# Substitutions in a minibinder against UreE

The target is urease accessory protein UreE from Alphaproteobacteria: MLRAFAVLKGKGASNDSVTLTYEDRFKRRVVLHTDLGIEFLLDLPTVTDLQHGDLLKLENGALVEVIAAPEDLLEIRGADTRSLVRLTWHIGNRHLACMIEDDRLLVRPDHVIQHMIEHLGGRTSLVQEPFMPEGGAYGRGRTHSHDH

The starting binder has 71 residues: SLDEYRKYLSKQKDPDRLSKMVIGLTARVLYLEKSMVLSSNASPETRKEGEEEKKEAMALRDEAKAKLAAQ

This is the structural model for those sequences.
């Protein structure tokens, strides 16, 4: 079985990809199938939060691009920028992964969180989009303590 | 390049594989749309490359959808 042993950041030539949800992108060692049907073993030194656009380096020199799969997300909008900033603070206070855009936030669906947001005056809807939440203070993404 | 995706699609008939292609190509299109909206400082060449990649990914996605629907 072909093995992927490293993650490369930045641009590189790739001819294949693997499309993964947010949960499936936090791995150390797992058997995956590429989008063009190649089976490989992801075998990294440590549990890694794979990002959209990352390149997995295989033993044969090939690069497989990580693609963030579309998945169900809760879209959050506020009445204005200040309102959206306040909603962002509440989401951060609960340690929730959050994608921040100029006029909306995206989080994983959760009925309790949806009720909180709406109580605070936010508007919510369901969308199906890739989830690429904000990194930590040093841009490292998820740590092992935040993984299921 | 998406040339290998086109070769794979041309000979692929398996509904599960076609569905995975649709999902992955959809993700590429959505990401390129976001990148172009958020990337106001991108050079004209970078924008042109992104538009061409999006157009190609959309064509392949639509072809895969059509093959899946014909099953």
């Amino acid at each position: 079985m072909l093995r992927a042993f490293a993650v490369l950041k930045g641009k590189g030539a790739s001819n294949d990809s693997v499309t993964l949800t947010y949960e499936d992108r936090f791995k150390r060692r797992v058997v995956l199938h590429t989008d063009l049907g190649i089976e490989f073993l992801l075998d990294l030194p440590t549990v890694t939060d794979l990002q959209h656009g990352d390149l997995l380096k295989l033993e044969n020199g090939a690069l497989v691009e990580v693609i963030a799969a579309p998945e169900d997300l809760l879209e959050i909008r506020g009445a204005d920028t200040r309102s959206l900033v306040r909603l962002t603070w509440h989401i951060g206070n609960r340690h929730l992964a959050c994608m921040i855009e100029d006029d909306r936030l995206l989080v994983r669906p959760d009925h309790v969180i949806q009720h909180m947001i709406e109580h605070l005056g936010g508007r919510t809807s369901l969308v199906q989009e890739p989830f690429m939440p904000e990194g930590g203070a040093y841009g490292r993404g998820r740590t092992h303590s935040h993984d299921h | 390049s998406l040339d290998e995706y086109r070769k794979y699609l041309s000979k692929q008939k398996d509904p599960d594989r076609l569905s995975k292609m649709v999902i992955g190509l959809t993700a590429r299109v959505l990401y390129l749309e976001k990148s172009m909206v958020l990337s106001s400082n991108a050079s004209p060449e970078t924008r042109k490359e992104g538009e061409e990649e999006k157009k190609e990914a959309m064509a392949l996605r639509d072809e895969a959808k059509a093959k899946l629907a014909a099953q």

The site combines strands and neighboring loops. From binder helix 1, E4, Y5 and Y8 cover a patch formed by target N15, D16, S17 and L36. On helix 2, R28 meets target E65 and I67, while A27 and L30 rest on target P70 and P130, respectively. Farther along, binder Y31 lies against target H52 and M132, and binder K34 reaches target M99, E101 and E129.

The structures here are computed rather than measured, so read every effect on binding as a prediction too.

## Y31R

Variant Y31R is predicted to lower affinity sharply relative to the starting design, our current lead. The tyrosine lies against target H52 and M132, whereas with arginine the binder cannot be placed reliably. Histidine and methionine are good partners for an aromatic ring, and a flexible, charged chain is probably a poor replacement.

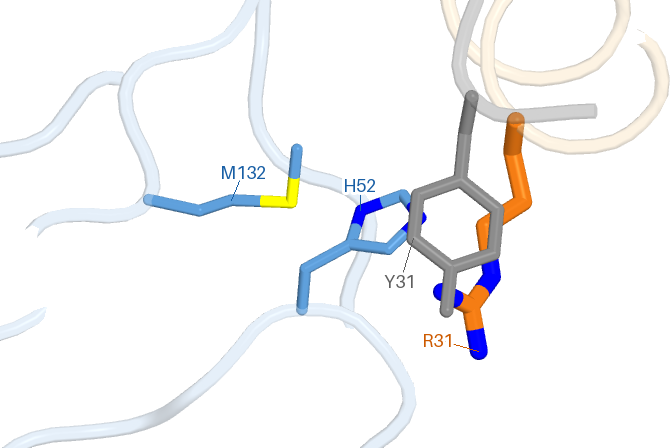
Y31R beside target H52 and M132, with the old side chain gray, the new one orange and target residues blue. Dashes in these pictures mark polar contacts in a single prediction; the discussion ignores those that don't recur across predictions.

## K34F

In this binder, K34F greatly reduces predicted binding. The lysine leans on target M99 and forms salt bridges with E101 and E129, despite the target's R104 nearby. With phenylalanine, no convincing complex emerges, suggesting that hydrophobic bulk cannot stand in for those charge pairs.

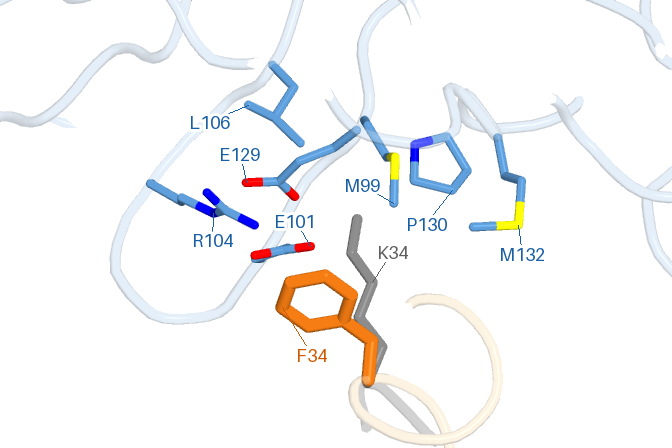
K34F, overlaid on the earlier pose, near target M99, E101, R104 and E129.

## Y31W

The binder with Y31W is predicted to outbind the current lead, and takes its place. Tryptophan keeps the contacts with target H52 and M132, extends to A68 and P130, and adds a hydrogen bond to H52. The larger indole seems to cover this mostly nonpolar patch more fully while offering a polar NH.

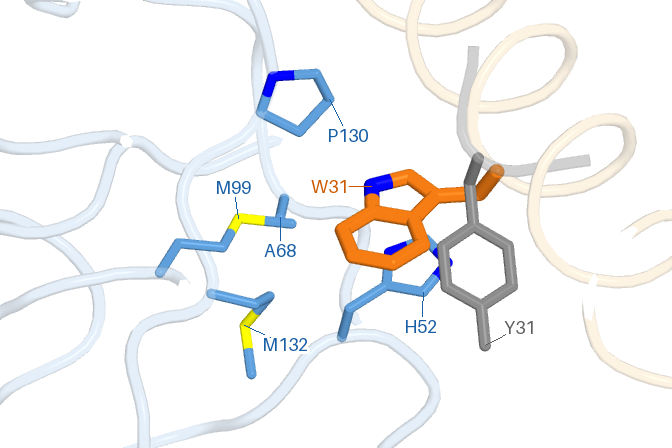
Y31W among target H52, A68, P130 and M132.

## G24Q

G24Q leaves computed binding about flat against the current lead, so glycine stays. Glycine only grazes target T19 and I67; glutamine settles against D35 and I67, but binder W31 loses its contact with target A68. There is room for a side chain, though the gain and loss may cancel.

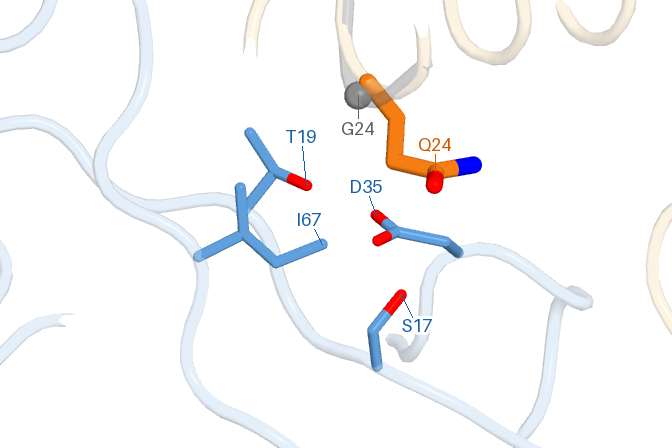
G24Q with target T19, D35 and I67.

## L30E

Variant L30E is predicted to be affinity-lowering. Leucine sits on target P130, whereas glutamate only skims it and nearby P70, Q128 and E129. A carboxylate likely suits neither the proline ring nor the acidic neighbor, and a new hydrogen bond from binder K20 to the target's H33 backbone does not appear to compensate.

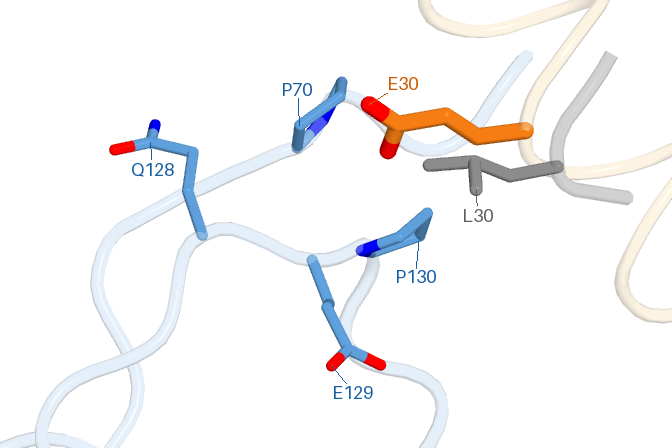
L30E near target P70, Q128, E129 and P130.

## Y5Q

In this binder, Y5Q strongly reduces modeled binding. Tyrosine lies against target D16 and L36 and hydrogen-bonds to both the backbone and side chain of S17. Glutamine retains only the L36 contact. Although it can form hydrogen bonds, it probably lacks the reach and rigidity to make these.

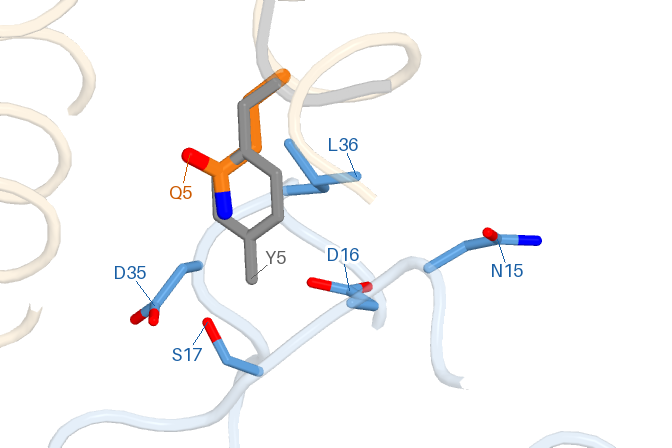
Y5Q with target D16, S17 and L36.

## R17Y

The binder with R17Y is expected to underperform the current lead. Arginine just brushes target G37, and tyrosine finds no lasting partner. So small a change in contacts does not explain the loss.

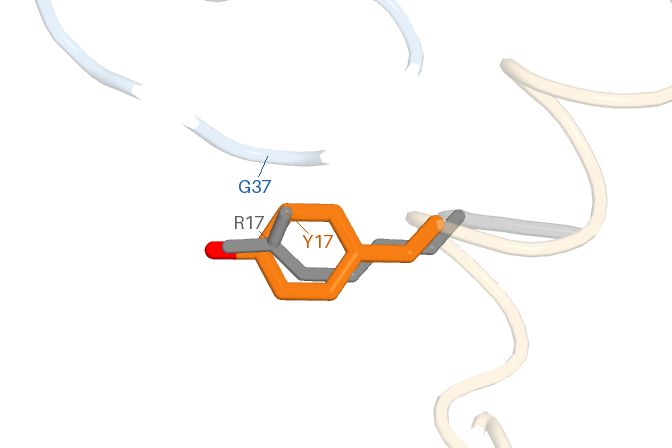
R17Y near target G37.

## R17A

With R17A, predicted binding is essentially level with the current lead, which stays unchanged. Alanine gives up the glancing contact with target G37, implying that the arginine side chain contributes little at this step.

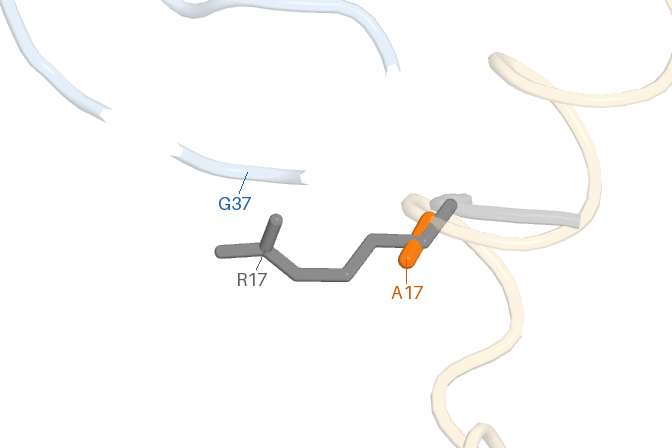
R17A shown with target G37.

## R17K

Variant R17K is predicted to preserve affinity, and is not carried forward. Lysine also loses the light touch on target G37, while binder K20 gains a hydrogen bond to the target's H33 backbone. Since alanine and lysine fare alike, charge at binder position 17 seems unimportant.

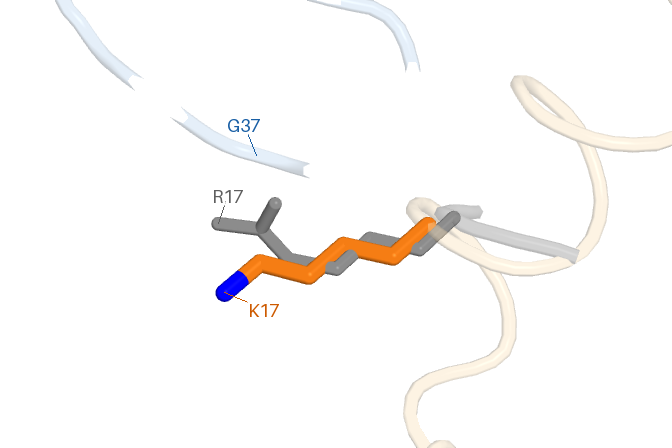
R17K and target G37.

## E4V

In this binder, E4V reduces computed binding. Valine keeps glutamate's contact with target N15 and adds L36, so the contacts alone do not account for the result. One possibility is that a β-branched residue suits the start of the helix less well than glutamate.

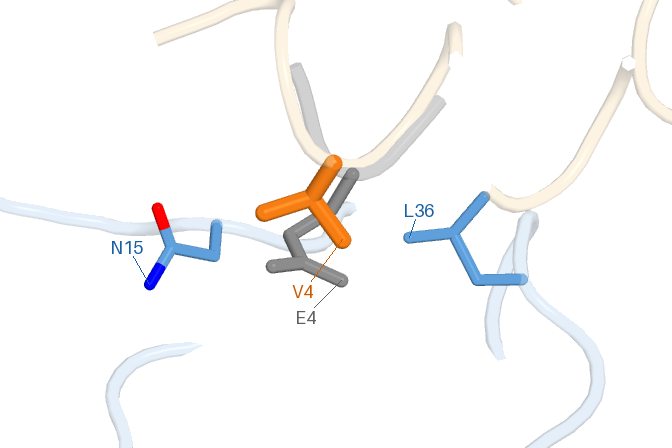
E4V beside target N15 and L36.

## I23F

The binder with I23F is predicted to outbind the current lead, which now becomes Y31W+I23F. Isoleucine hardly reaches target T19, A69 and P70, but phenylalanine rests against T19 and A69, plausibly filling a gap. Elsewhere, binder K20 comes against target H33, and binder K34 loses its salt bridge to target E101.

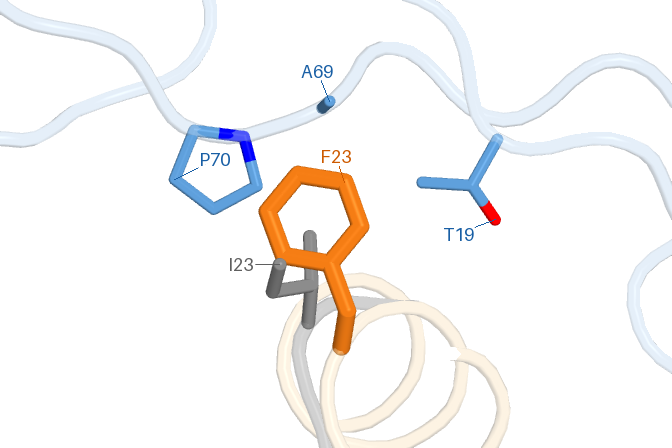
I23F with target T19, A69 and P70.

## R28G

R28G sends predicted binding far below the current lead. Arginine pairs with target E65 and lies along I67; with glycine, the binder has no dependable placement. This step removes both a charge pair and nonpolar contact, and glycine may also loosen the helix.

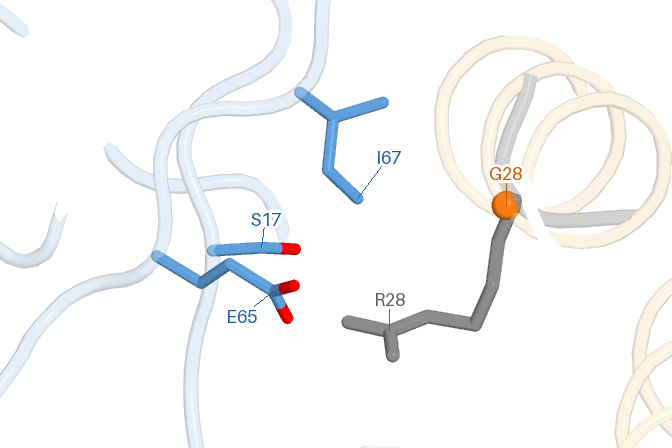
R28G, superimposed on the earlier pose, with target S17, E65 and I67.

## L30Q

Variant L30Q is predicted to be severely affinity-lowering. Leucine covers target P130, while the glutamine variant yields no trustworthy arrangement. Because neutral glutamine and charged glutamate both lose ground, the likely common cause is the loss of a hydrophobic partner for the proline.

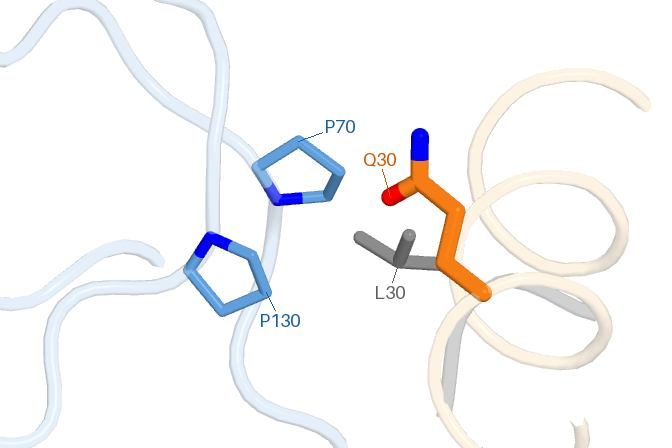
L30Q, placed on the earlier pose, beside target P70 and P130.

## W31R

In this binder, W31R cuts predicted binding steeply. In the current lead, tryptophan contacts target H52, A68, P130 and M132, with hydrogen bonds to H52 and the A68 backbone. Arginine again leaves the binding mode uncertain, reinforcing the inference that this patch prefers a ring.

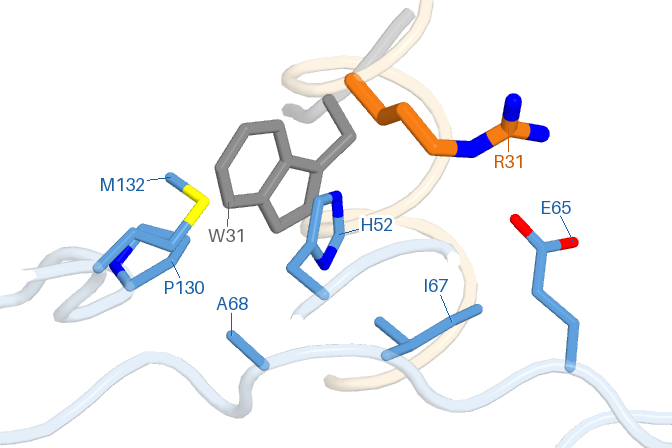
W31R among target H52, A68, P130 and M132.

## M21L

The binder with M21L is expected to outbind the current lead, so Y31W+I23F+M21L goes forward. Methionine makes no persistent target contact, and leucine only brushes target D35 and L36. However, binder K20 gains a salt bridge with target D35. The benefit may be indirect, with leucine helping to position its neighbor.

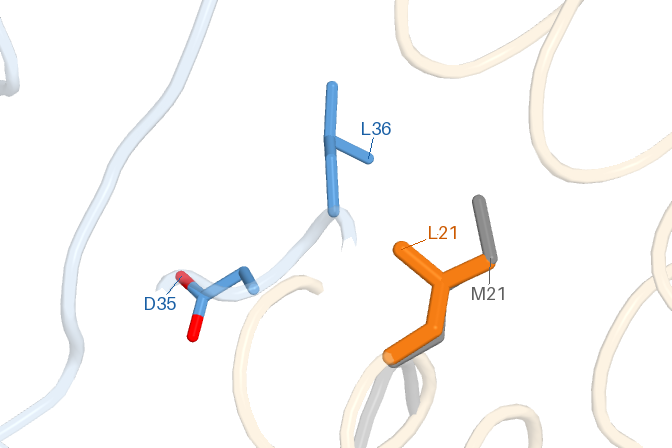
M21L near target D35 and L36.

## Y5R

With Y5R, computed binding is down against the current lead. Arginine keeps contact with target L36 and a hydrogen bond to S17, but loses D16 and the bond to the S17 backbone. Binder K20 picks up target T34, while binder R28 lets go of target E65 and I67, hinting that the disturbance spreads to helix 2.

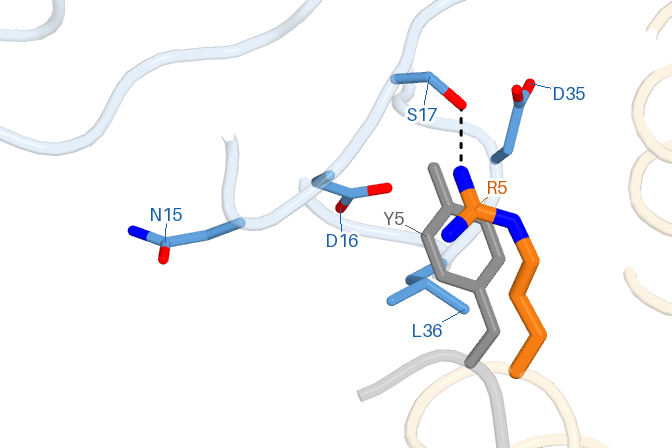
Y5R with target D16, S17 and L36.

## Y8M

Variant Y8M is predicted to lower affinity greatly. Like tyrosine, methionine contacts target L36. Binder S1 gains a backbone-to-backbone hydrogen bond with target S14, but binder K20 loses its salt bridge to target D35. Perhaps the ring helps set how the helices sit on the target.

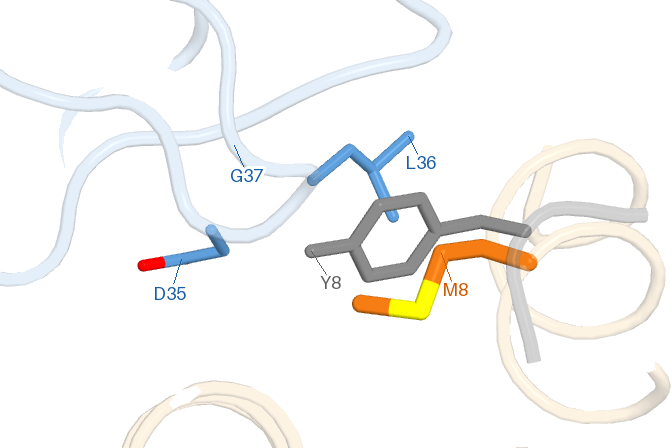
Y8M beside target D35, L36 and G37.

## Y8L

In this binder, Y8L also reduces predicted binding by a wide margin. Leucine still meets target L36, with the same gain at binder S1 and loss at binder K20. Hydrophobic contact alone seems insufficient, though these substitutions cannot separate the role of tyrosine's ring from that of its hydroxyl.

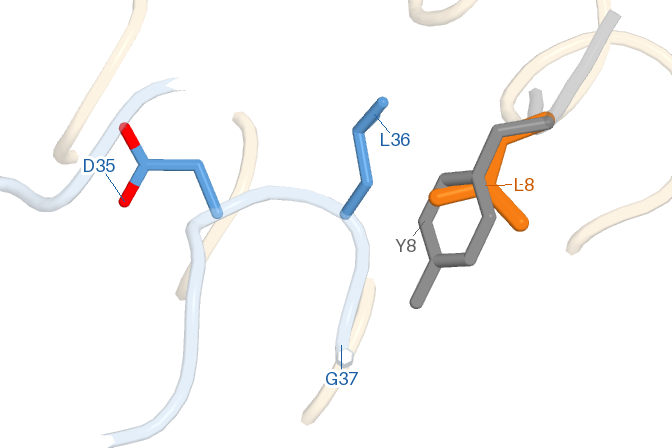
Y8L beside target D35, L36 and G37.

## Y5D

The binder with Y5D is predicted to fall far short of the current lead, and its position on the target is unresolved. Aspartate is probably too short to reproduce tyrosine's bonds to target S17 or its cover of L36, and it would bring negative charge near target D16.

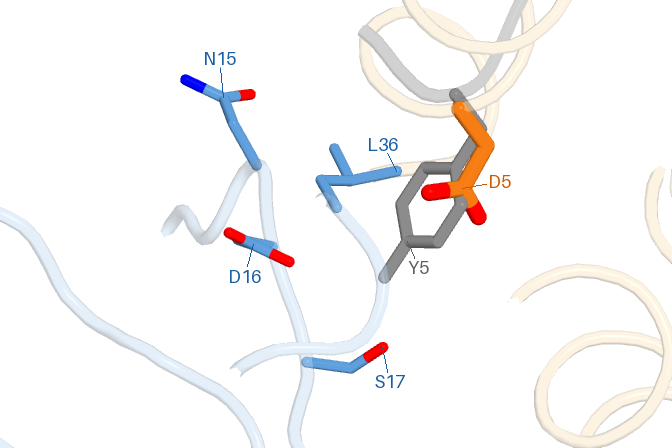
Y5D, overlaid on the earlier pose, near target D16, S17 and L36.

## Y31W+I23F+M21L

The best design overall carries Y31W+I23F+M21L. It has a confidently modeled interface and is predicted to bind far better than the start.

Its sequence is: SLDEYRKYLSKQKDPDRLSKLVFGLTARVLWLEKSMVLSSNASPETRKEGEEEKKEAMALRDEAKAKLAAQ

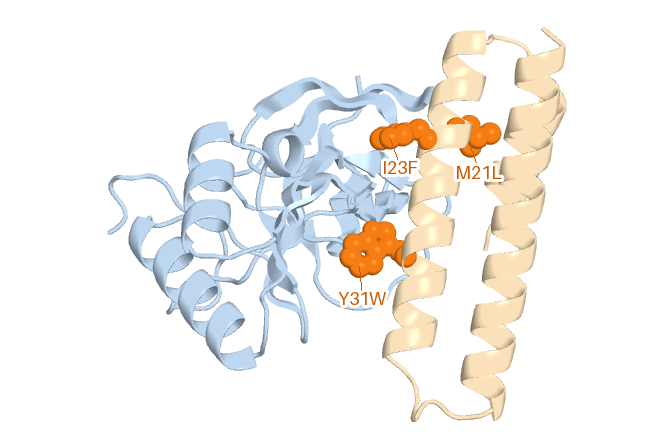
The final complex, with the target pale blue, the binder pale orange and the Y31W+I23F+M21L side chains as orange spheres.

## What this target wants from a binder

On binder helix 2, the predictions favor tryptophan at 31 for the target patch around H52 and M132, phenylalanine at 23 against target T19 and A69, and leucine at 30 over target P130. They also favor arginine at 28 opposite target E65, and leucine at 21, possibly because it helps binder K20 pair with target D35. On helix 1, they favor tyrosine at both 5 and 8 against target L36, with Y5 also bonding to target S17.

The predictions argue against arginine at binder position 31, polar residues at 30, glycine at 28 and valine for the glutamate at 4. Lysine is preferred to phenylalanine at 34 in the starting design, although it is not among the final contacts. Position 24 tolerates glutamine. Position 17 accepts alanine or lysine but not tyrosine when tried, though its arginine hydrogen-bonds to the target's G37 backbone in the final model.